The target is a DUF126 domain-containing protein from Acidimicrobiales: MILIPDGTWLIPGPIDGASEFVRLDEPLSFWGGFDAATGTIIDRSHPQHGQSLAGKLVAMPGSKGSSGTPGVLGEAIRRGTGPSALIITKADINLVAGALTAAALYDSTCPILLVTQAAFDNLSEVSNET

The starting design is a minibinder of 79 residues: SPSLSPKQLELLKKVVQVMIKMLIIEDGAEELKPVIEEVEKAKDLDEILEVLKEAKKKMSPKDIKKLDKQFAEFMALLQ

A model of the two together, with the target as the first chain:
Amino acid sequence: MILIPDGTWLIPGPIDGASEFVRLDEPLSFWGGFDAATGTIIDRSHPQHGQSLAGKLVAMPGSKGSSGTPGVLGEAIRRGTGPSALIITKADINLVAGALTAAALYDSTCPILLVTQAAFDNLSEVSNET
Amino acid sequence: SPSLSPKQLELLKKVVQVMIKMLIIEDGAEELKPVIEEVEKAKDLDEILEVLKEAKKKMSPKDIKKLDKQFAEFMALLQ
Repeated sequence: MILIPDGTWLIPGPIDGASEFVRLDEPLSFWGGFDAATGTIIDRSHPQHGQSLAGKLVAMPGSKGSSGTPGVLGEAIRRGTGPSALIITKADINLVAGALTAAALYDSTCPILLVTQAAFDNLSEVSNET
Repeated sequence: SPSLSPKQLELLKKVVQVMIKMLIIEDGAEELKPVIEEVEKAKDLDEILEVLKEAKKKMSPKDIKKLDKQFAEFMALLQ
């Protein structure tokens, strides 16, 4: 279990329903680096290549969004292979657009919480253990 | 606009409200807070555009460029 840090909800919603917590060591581009069909990181240069994000609370440092990100994230949310919620340190309209589009079209939610780098660092120090 | 369904309009309003919120957070542009409510009350695309036009009068050129780019990119996504 992790403590939900203070931050700004870009998309409000519950994050304590996630199956588990994953902190990414580097930013991830959902366009090209993530497979919506399997819910896994497929970028071979990412240190967590092969990691599943499906149904998990995912904390991601920085941003690597692109104009392709809304489609991939939205499809992953629709399939149930995407994150159940995101904690990010940099505001990224492409992530928000993808999640809001999925909510509008499929009634599937992915809350997004924007936190400071300091809050993010404290998040990794408390580690979500059983 | 005849090109936006009611669902597309509500989605656009939410995304624009987040764009404004990001400007408030990043630049401390507290004067833009009323814009969020003005967008909520908009009945169509033309009213959203008018709200944004008035909001831009209070914005720096850098923030106007950012908002215009993000808005255009999202409008292309809706098509």

The site is largely nonpolar and centres on a helical stretch of the target bearing Ile93, Val96, Ala97, Leu100, Thr101 and Ala104. The binder meets it with Leu11, Lys14, Val15, Val18, Met19, Met22 and Ile25 from helix 1, and with Gln70, Phe74 and Leu77 from helix 4. All structures and outcomes here come from computation, not from experiment.

Val15Ala is predicted to bind worse than the starting design. Valine rests against target Ile93 and Leu100, whereas alanine hardly reaches them, so the substitution probably leaves nonpolar surface poorly covered.

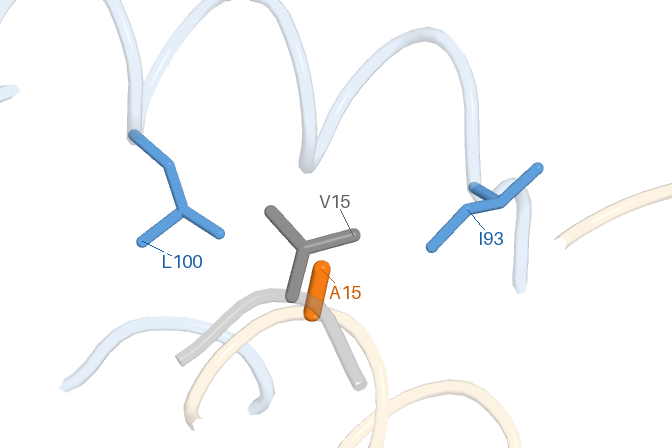
Val15Ala beside target Ile93 and Leu100, with the old side chain gray, the new one orange and target residues blue. Here and below, any dashes link polar atoms that lie close in one sampled model; the text counts only contacts that most of the models share.

Lys14Asn + Glu26Ile comes out far behind in the prediction. Both sit in helix 1, where lysine lies against target Leu100 and glutamate grazes target Ala91. The variant cannot be placed reliably on the target, so the cause stays open.

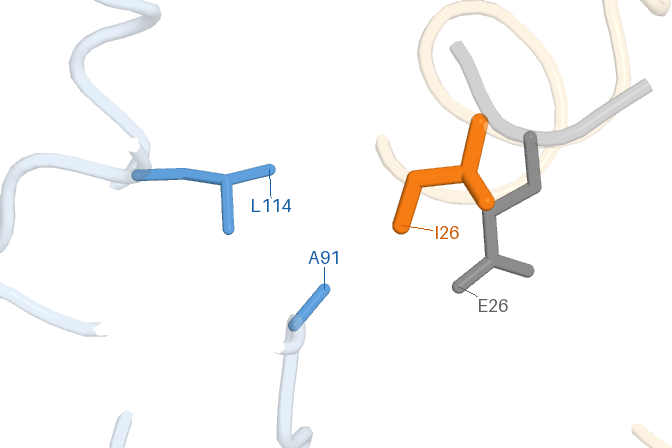
Glu26Ile with target Ala91 and Leu114.

Val15Phe + Leu78Ile is predicted to bind better and becomes the running best. The phenyl ring keeps valine's contacts with target Ile93 and Leu100 and adds Ala97. In helix 4, Ile78 brushes target Thr101, where leucine had no steady partner. Fuller nonpolar packing is a plausible reason, though the two substitutions are not separated.

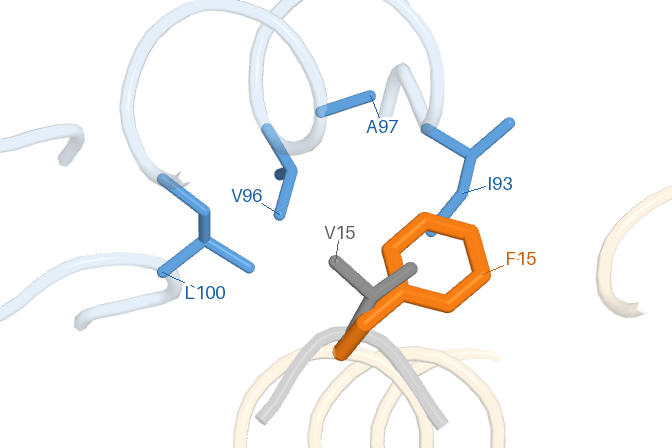
Val15Phe with target Ile93, Val96, Ala97 and Leu100.

Val18Ala + Glu26Leu is expected to be a much weaker binder. It trims a valine that touches target Leu10 and Val96 and removes a charge near target Ala91. No dependable complex emerges to show which matters more.

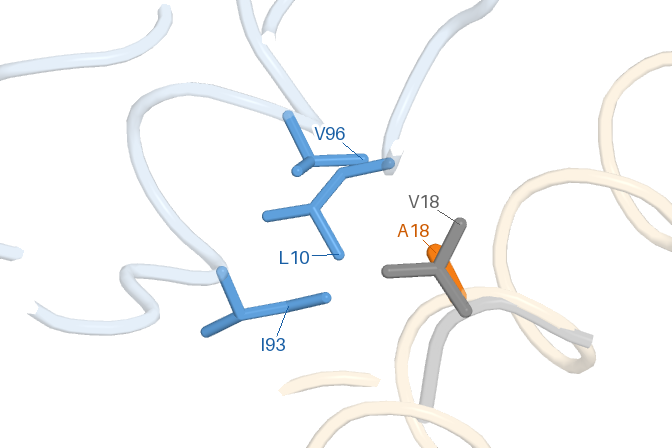
Val18Ala with target Leu10, Ile93 and Val96.

Phe74Arg is predicted to bind far worse. The original ring sits on target Ala97 and Thr101, and with arginine the binding arrangement becomes uncertain. A charged group is costly to strip of water and probably suits this patch poorly.

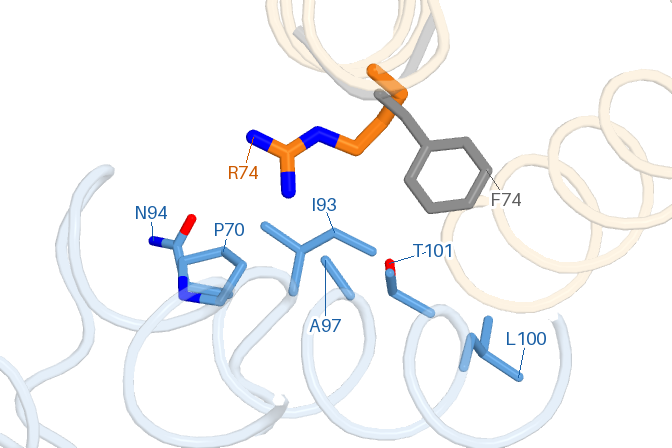
Phe74Arg with target Pro70, Ala97, Leu100 and Thr101.

Lys7Met + Leu11Trp also falls far behind in the prediction. Early in helix 1, methionine gives up lysine's hydrogen bond to the backbone of target Ala104. Tryptophan keeps leucine's partners, target Leu100 and Ala104, but binder Phe74 and Leu77 lose target Thr101. The bulky ring may be propping helix 4 away.

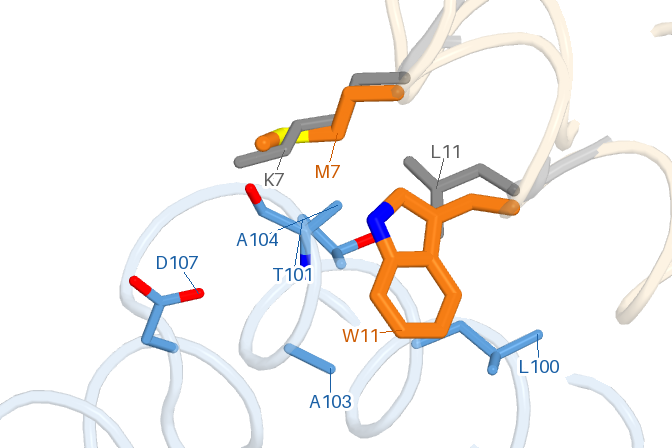
Lys7Met + Leu11Trp with target Leu100, Thr101, Ala104 and Asp107.

Lys7Met + Ile25Thr is predicted to bind about as well as the running best and is not kept. Methionine touches target Ala104 and Leu105, threonine largely withdraws from target Thr8 and Leu114, and binder Glu26 gains a hydrogen bond to the backbone of target Ala91. Gains and losses may cancel, but the tolerance of Met7 here points to tryptophan as the previous design's likelier problem.

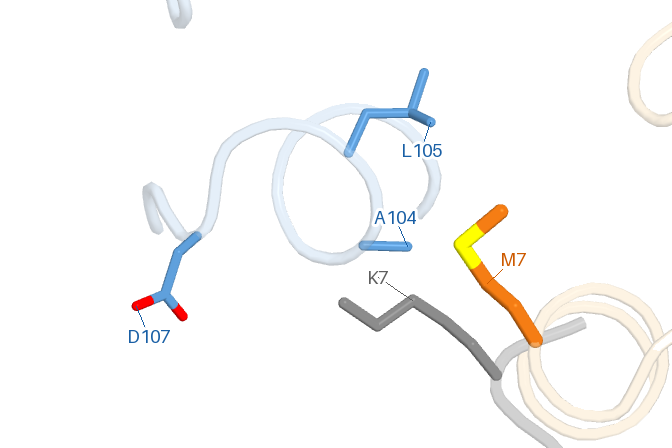
Lys7Met with target Ala104, Leu105 and Asp107.

Lys7Ile + Phe74Trp is expected to be a far weaker binder. Isoleucine cannot make lysine's hydrogen bond to target Ala104, and tryptophan may be too large for the space over target Ala97 and Thr101. Without a trustworthy bound structure, these remain guesses.

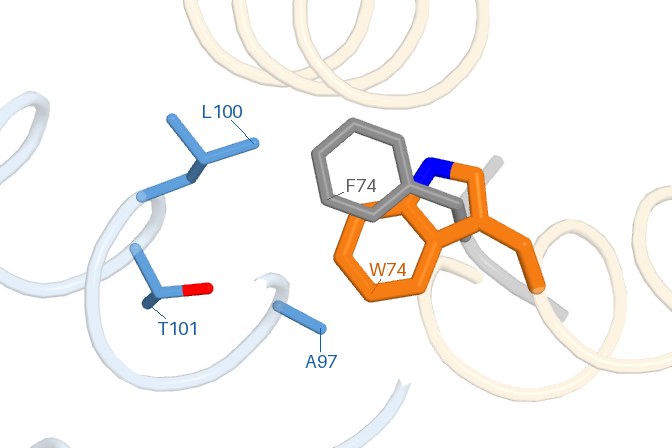
Phe74Trp with target Ala97, Leu100 and Thr101.

Val18Phe is predicted to bind much worse, and its placement on the target is unresolved. Valine already reaches target Leu10 and Val96, which suggests little spare room for a ring, unlike position 15 one turn away.

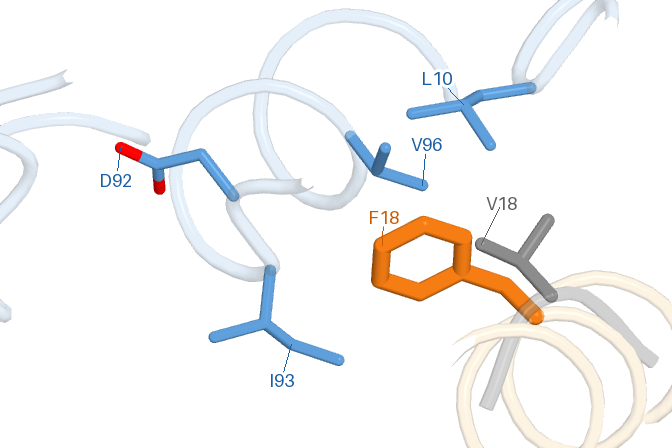
Val18Phe with target Leu10, Asp92, Ile93 and Val96.

Phe15Thr + Val18Arg comes out far behind in the prediction, again without a reliable complex. The design removes the ring covering target Ile93, Ala97 and Leu100 and puts a charge where valine met target Leu10 and Val96. Either could disrupt this nonpolar region.

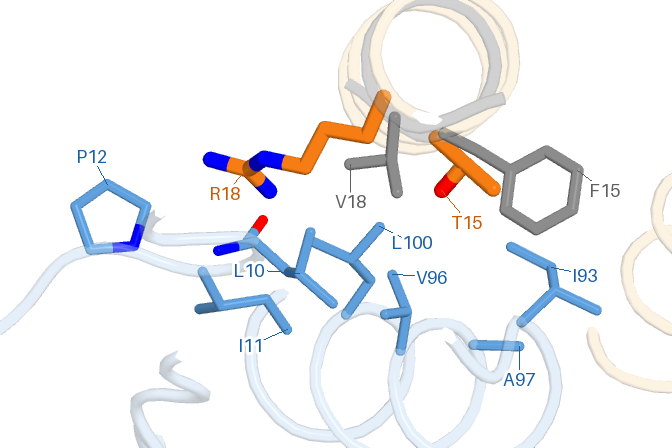
Phe15Thr + Val18Arg with target Leu10, Ile93, Val96, Ala97 and Leu100.

Lys14Ile is expected to be a weaker binder. Isoleucine touches target Leu100 just as lysine does, but binder Lys7 loses its hydrogen bond to target Ala104, and binder Phe74 leaves target Thr101. The cost may lie in these indirect shifts.

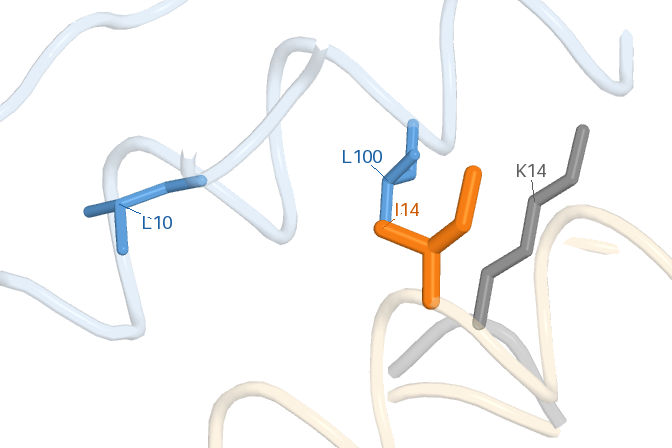
Lys14Ile with target Leu10 and Leu100.

Leu11Ala is predicted to bind far better and joins Phe15 and Ile78 in the running best. Alanine still contacts target Leu100. Binder Ile78 now reaches target Ala104, one of the old leucine's partners, and binder Lys7 trades its backbone hydrogen bond for a salt bridge with target Asp107. A small residue seems to let both helices settle more favorably, consistent with the poor showing of the Trp11 design.

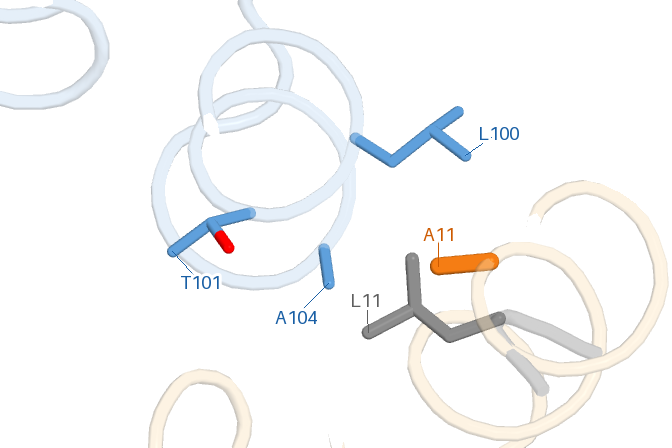
Leu11Ala with target Leu100, Thr101 and Ala104.

Gln8Lys + Leu77Met comes out ahead in the prediction, and both substitutions are carried forward. In helix 1, Lys8 only skims target Ala104 and Leu105, while Met77 rests on target Pro70 as leucine did. The contacts change too little to explain the gain.

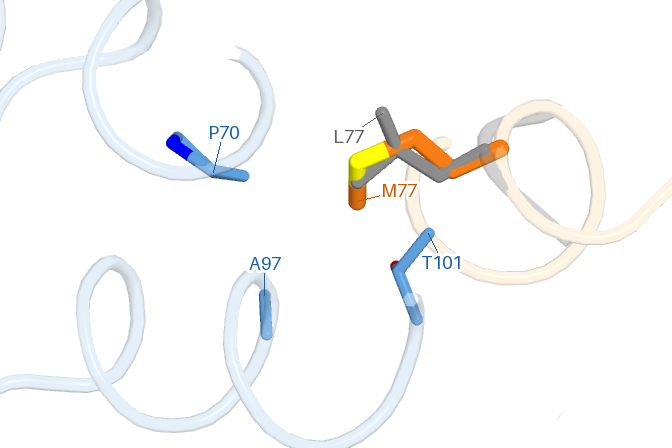
Leu77Met with target Pro70, Ala97 and Thr101.

Lys14Ile, made on this new running best, leaves predicted binding about the same and is not kept. Isoleucine contacts target Ile11 as well as Leu100, and binder Lys21 gains a hydrogen bond to the backbone of target Trp9. The earlier penalty is gone, so a substitution's effect depends on the surrounding sequence.

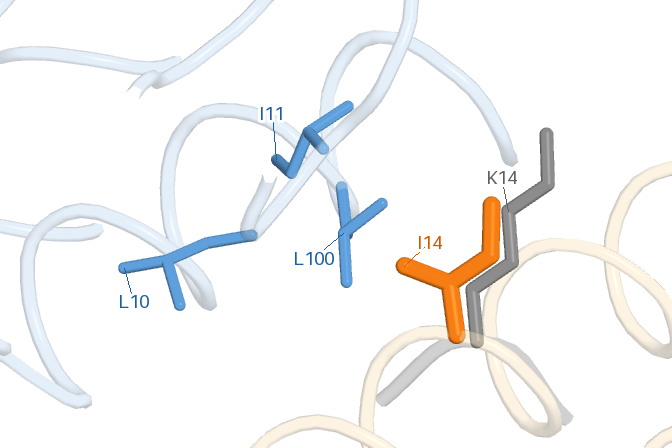
Lys14Ile with target Leu10, Ile11 and Leu100.

Phe74Gln is expected to be a much weaker binder. In the running best, the ring lies on target Ala97 and Leu100. Glutamine keeps Ala97 and hydrogen-bonds to target Thr101 but loses Leu100, and binder Ile78 loses target Ala104. The polar bond apparently cannot repay the lost packing.

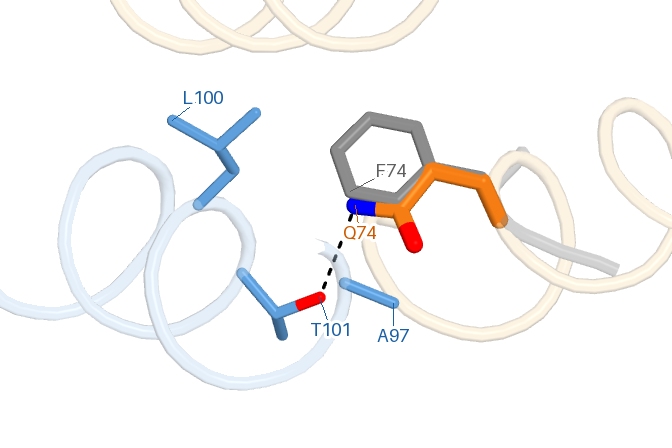
Phe74Gln with target Ala97, Leu100 and Thr101.

Met19Leu + Met77Leu comes out roughly level in the prediction, so the running best stands. Leu19 meets target Ile93 more fully than methionine does, and the restored Leu77 stays on target Pro70. Both changes may be neutral, or they may offset each other.

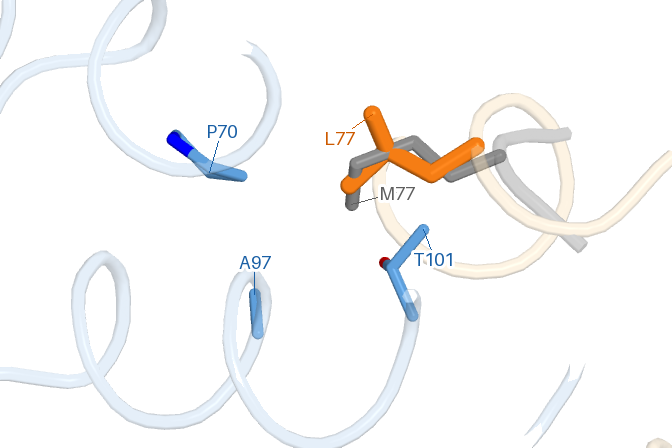
Met77Leu with target Pro70, Ala97 and Thr101.

Lys8Glu + Phe74Met is predicted to bind far worse. Glutamate makes no lasting contact, and its charge may be unwelcome near target Asp107. Methionine holds target Ala97 but not Leu100, and binder Ile78 again loses target Ala104. The resemblance to glutamine suggests that nonpolar character alone is insufficient at position 74.

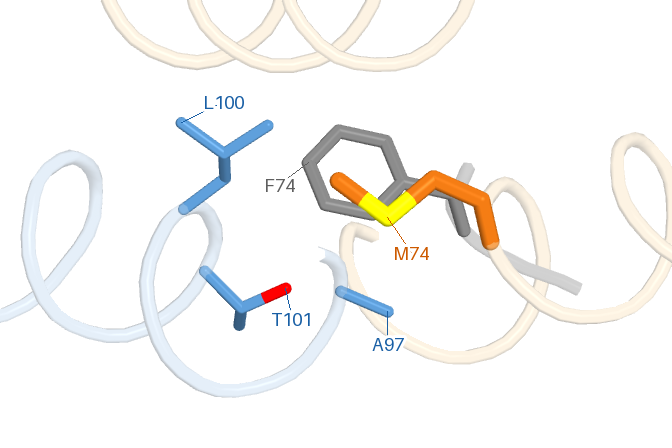
Phe74Met with target Ala97, Leu100 and Thr101.

Phe74Ile + Ala76Lys ends up far behind in the prediction. Position 76 in helix 4 makes no steady target contact with either residue. Isoleucine retains only target Ala97, and binder Ile78 loses target Thr101 and Ala104, making the missing ring the likelier cause.

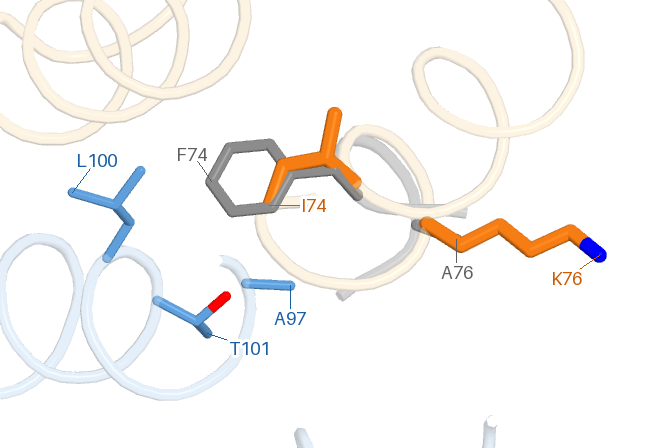
Phe74Ile + Ala76Lys with target Ala97, Leu100 and Thr101.

Phe15Asn + Ile25Met is expected to be a far weaker binder. Methionine improves contact with target Leu114, but the small, polar asparagine scarcely reaches target Ile93, Ala97 and Leu100. Uncovering the centre of the site probably outweighs any gain at its edge.

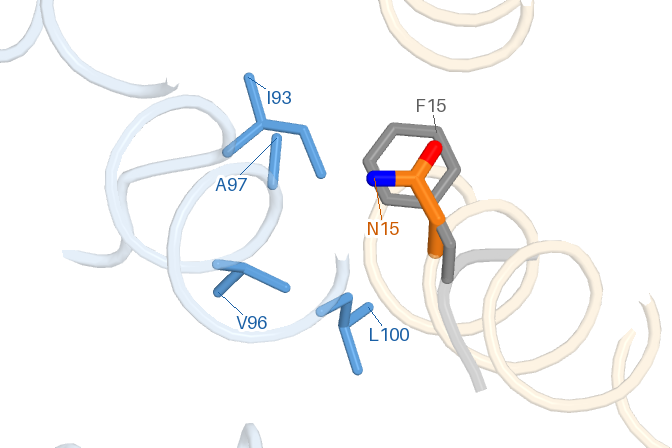
Phe15Asn with target Ile93, Val96, Ala97 and Leu100.

The best design overall carries Gln8Lys + Leu11Ala + Val15Phe + Leu77Met + Leu78Ile. Its interface is modelled with confidence, and it is predicted to bind far better than the start.

Its sequence is: SPSLSPKKLEALKKFVQVMIKMLIIEDGAEELKPVIEEVEKAKDLDEILEVLKEAKKKMSPKDIKKLDKQFAEFMAMIQ

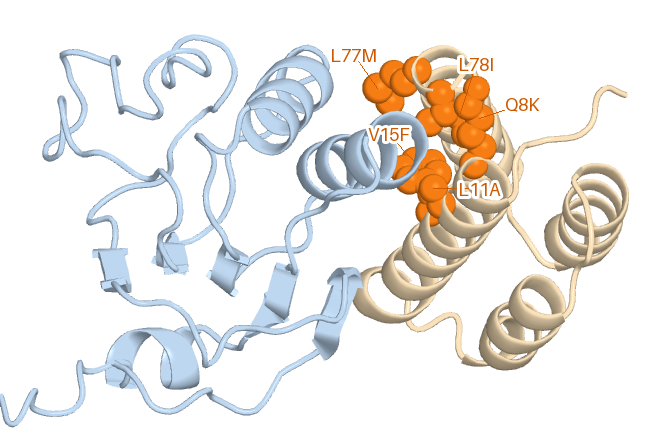
The whole final complex, with the target pale blue, the binder pale orange and the side chains that differ from the start as orange spheres.

Against this target, the predictions favor a closely fitted nonpolar face. At its centre are binder Phe15, over target Ile93, Ala97 and Leu100, and binder Phe74, over target Ala97 and Leu100. Beside these rings they favor compact side chains: alanine at position 11, and valine at position 18 against target Leu10 and Val96. Around this core, binder Met22 covers target Ala91, Asp92 and Ile93, Met77 meets target Pro70, and Ile78 meets target Thr101 and Ala104. Binder Lys7 supplies a positive partner for target Asp107.

The predictions disfavor every replacement tried for Phe74, small or polar residues at position 15, and bulk at positions 11 and 18, although some of that evidence comes from paired substitutions. They favor keeping charges at the rim and matching each core side chain to the space available.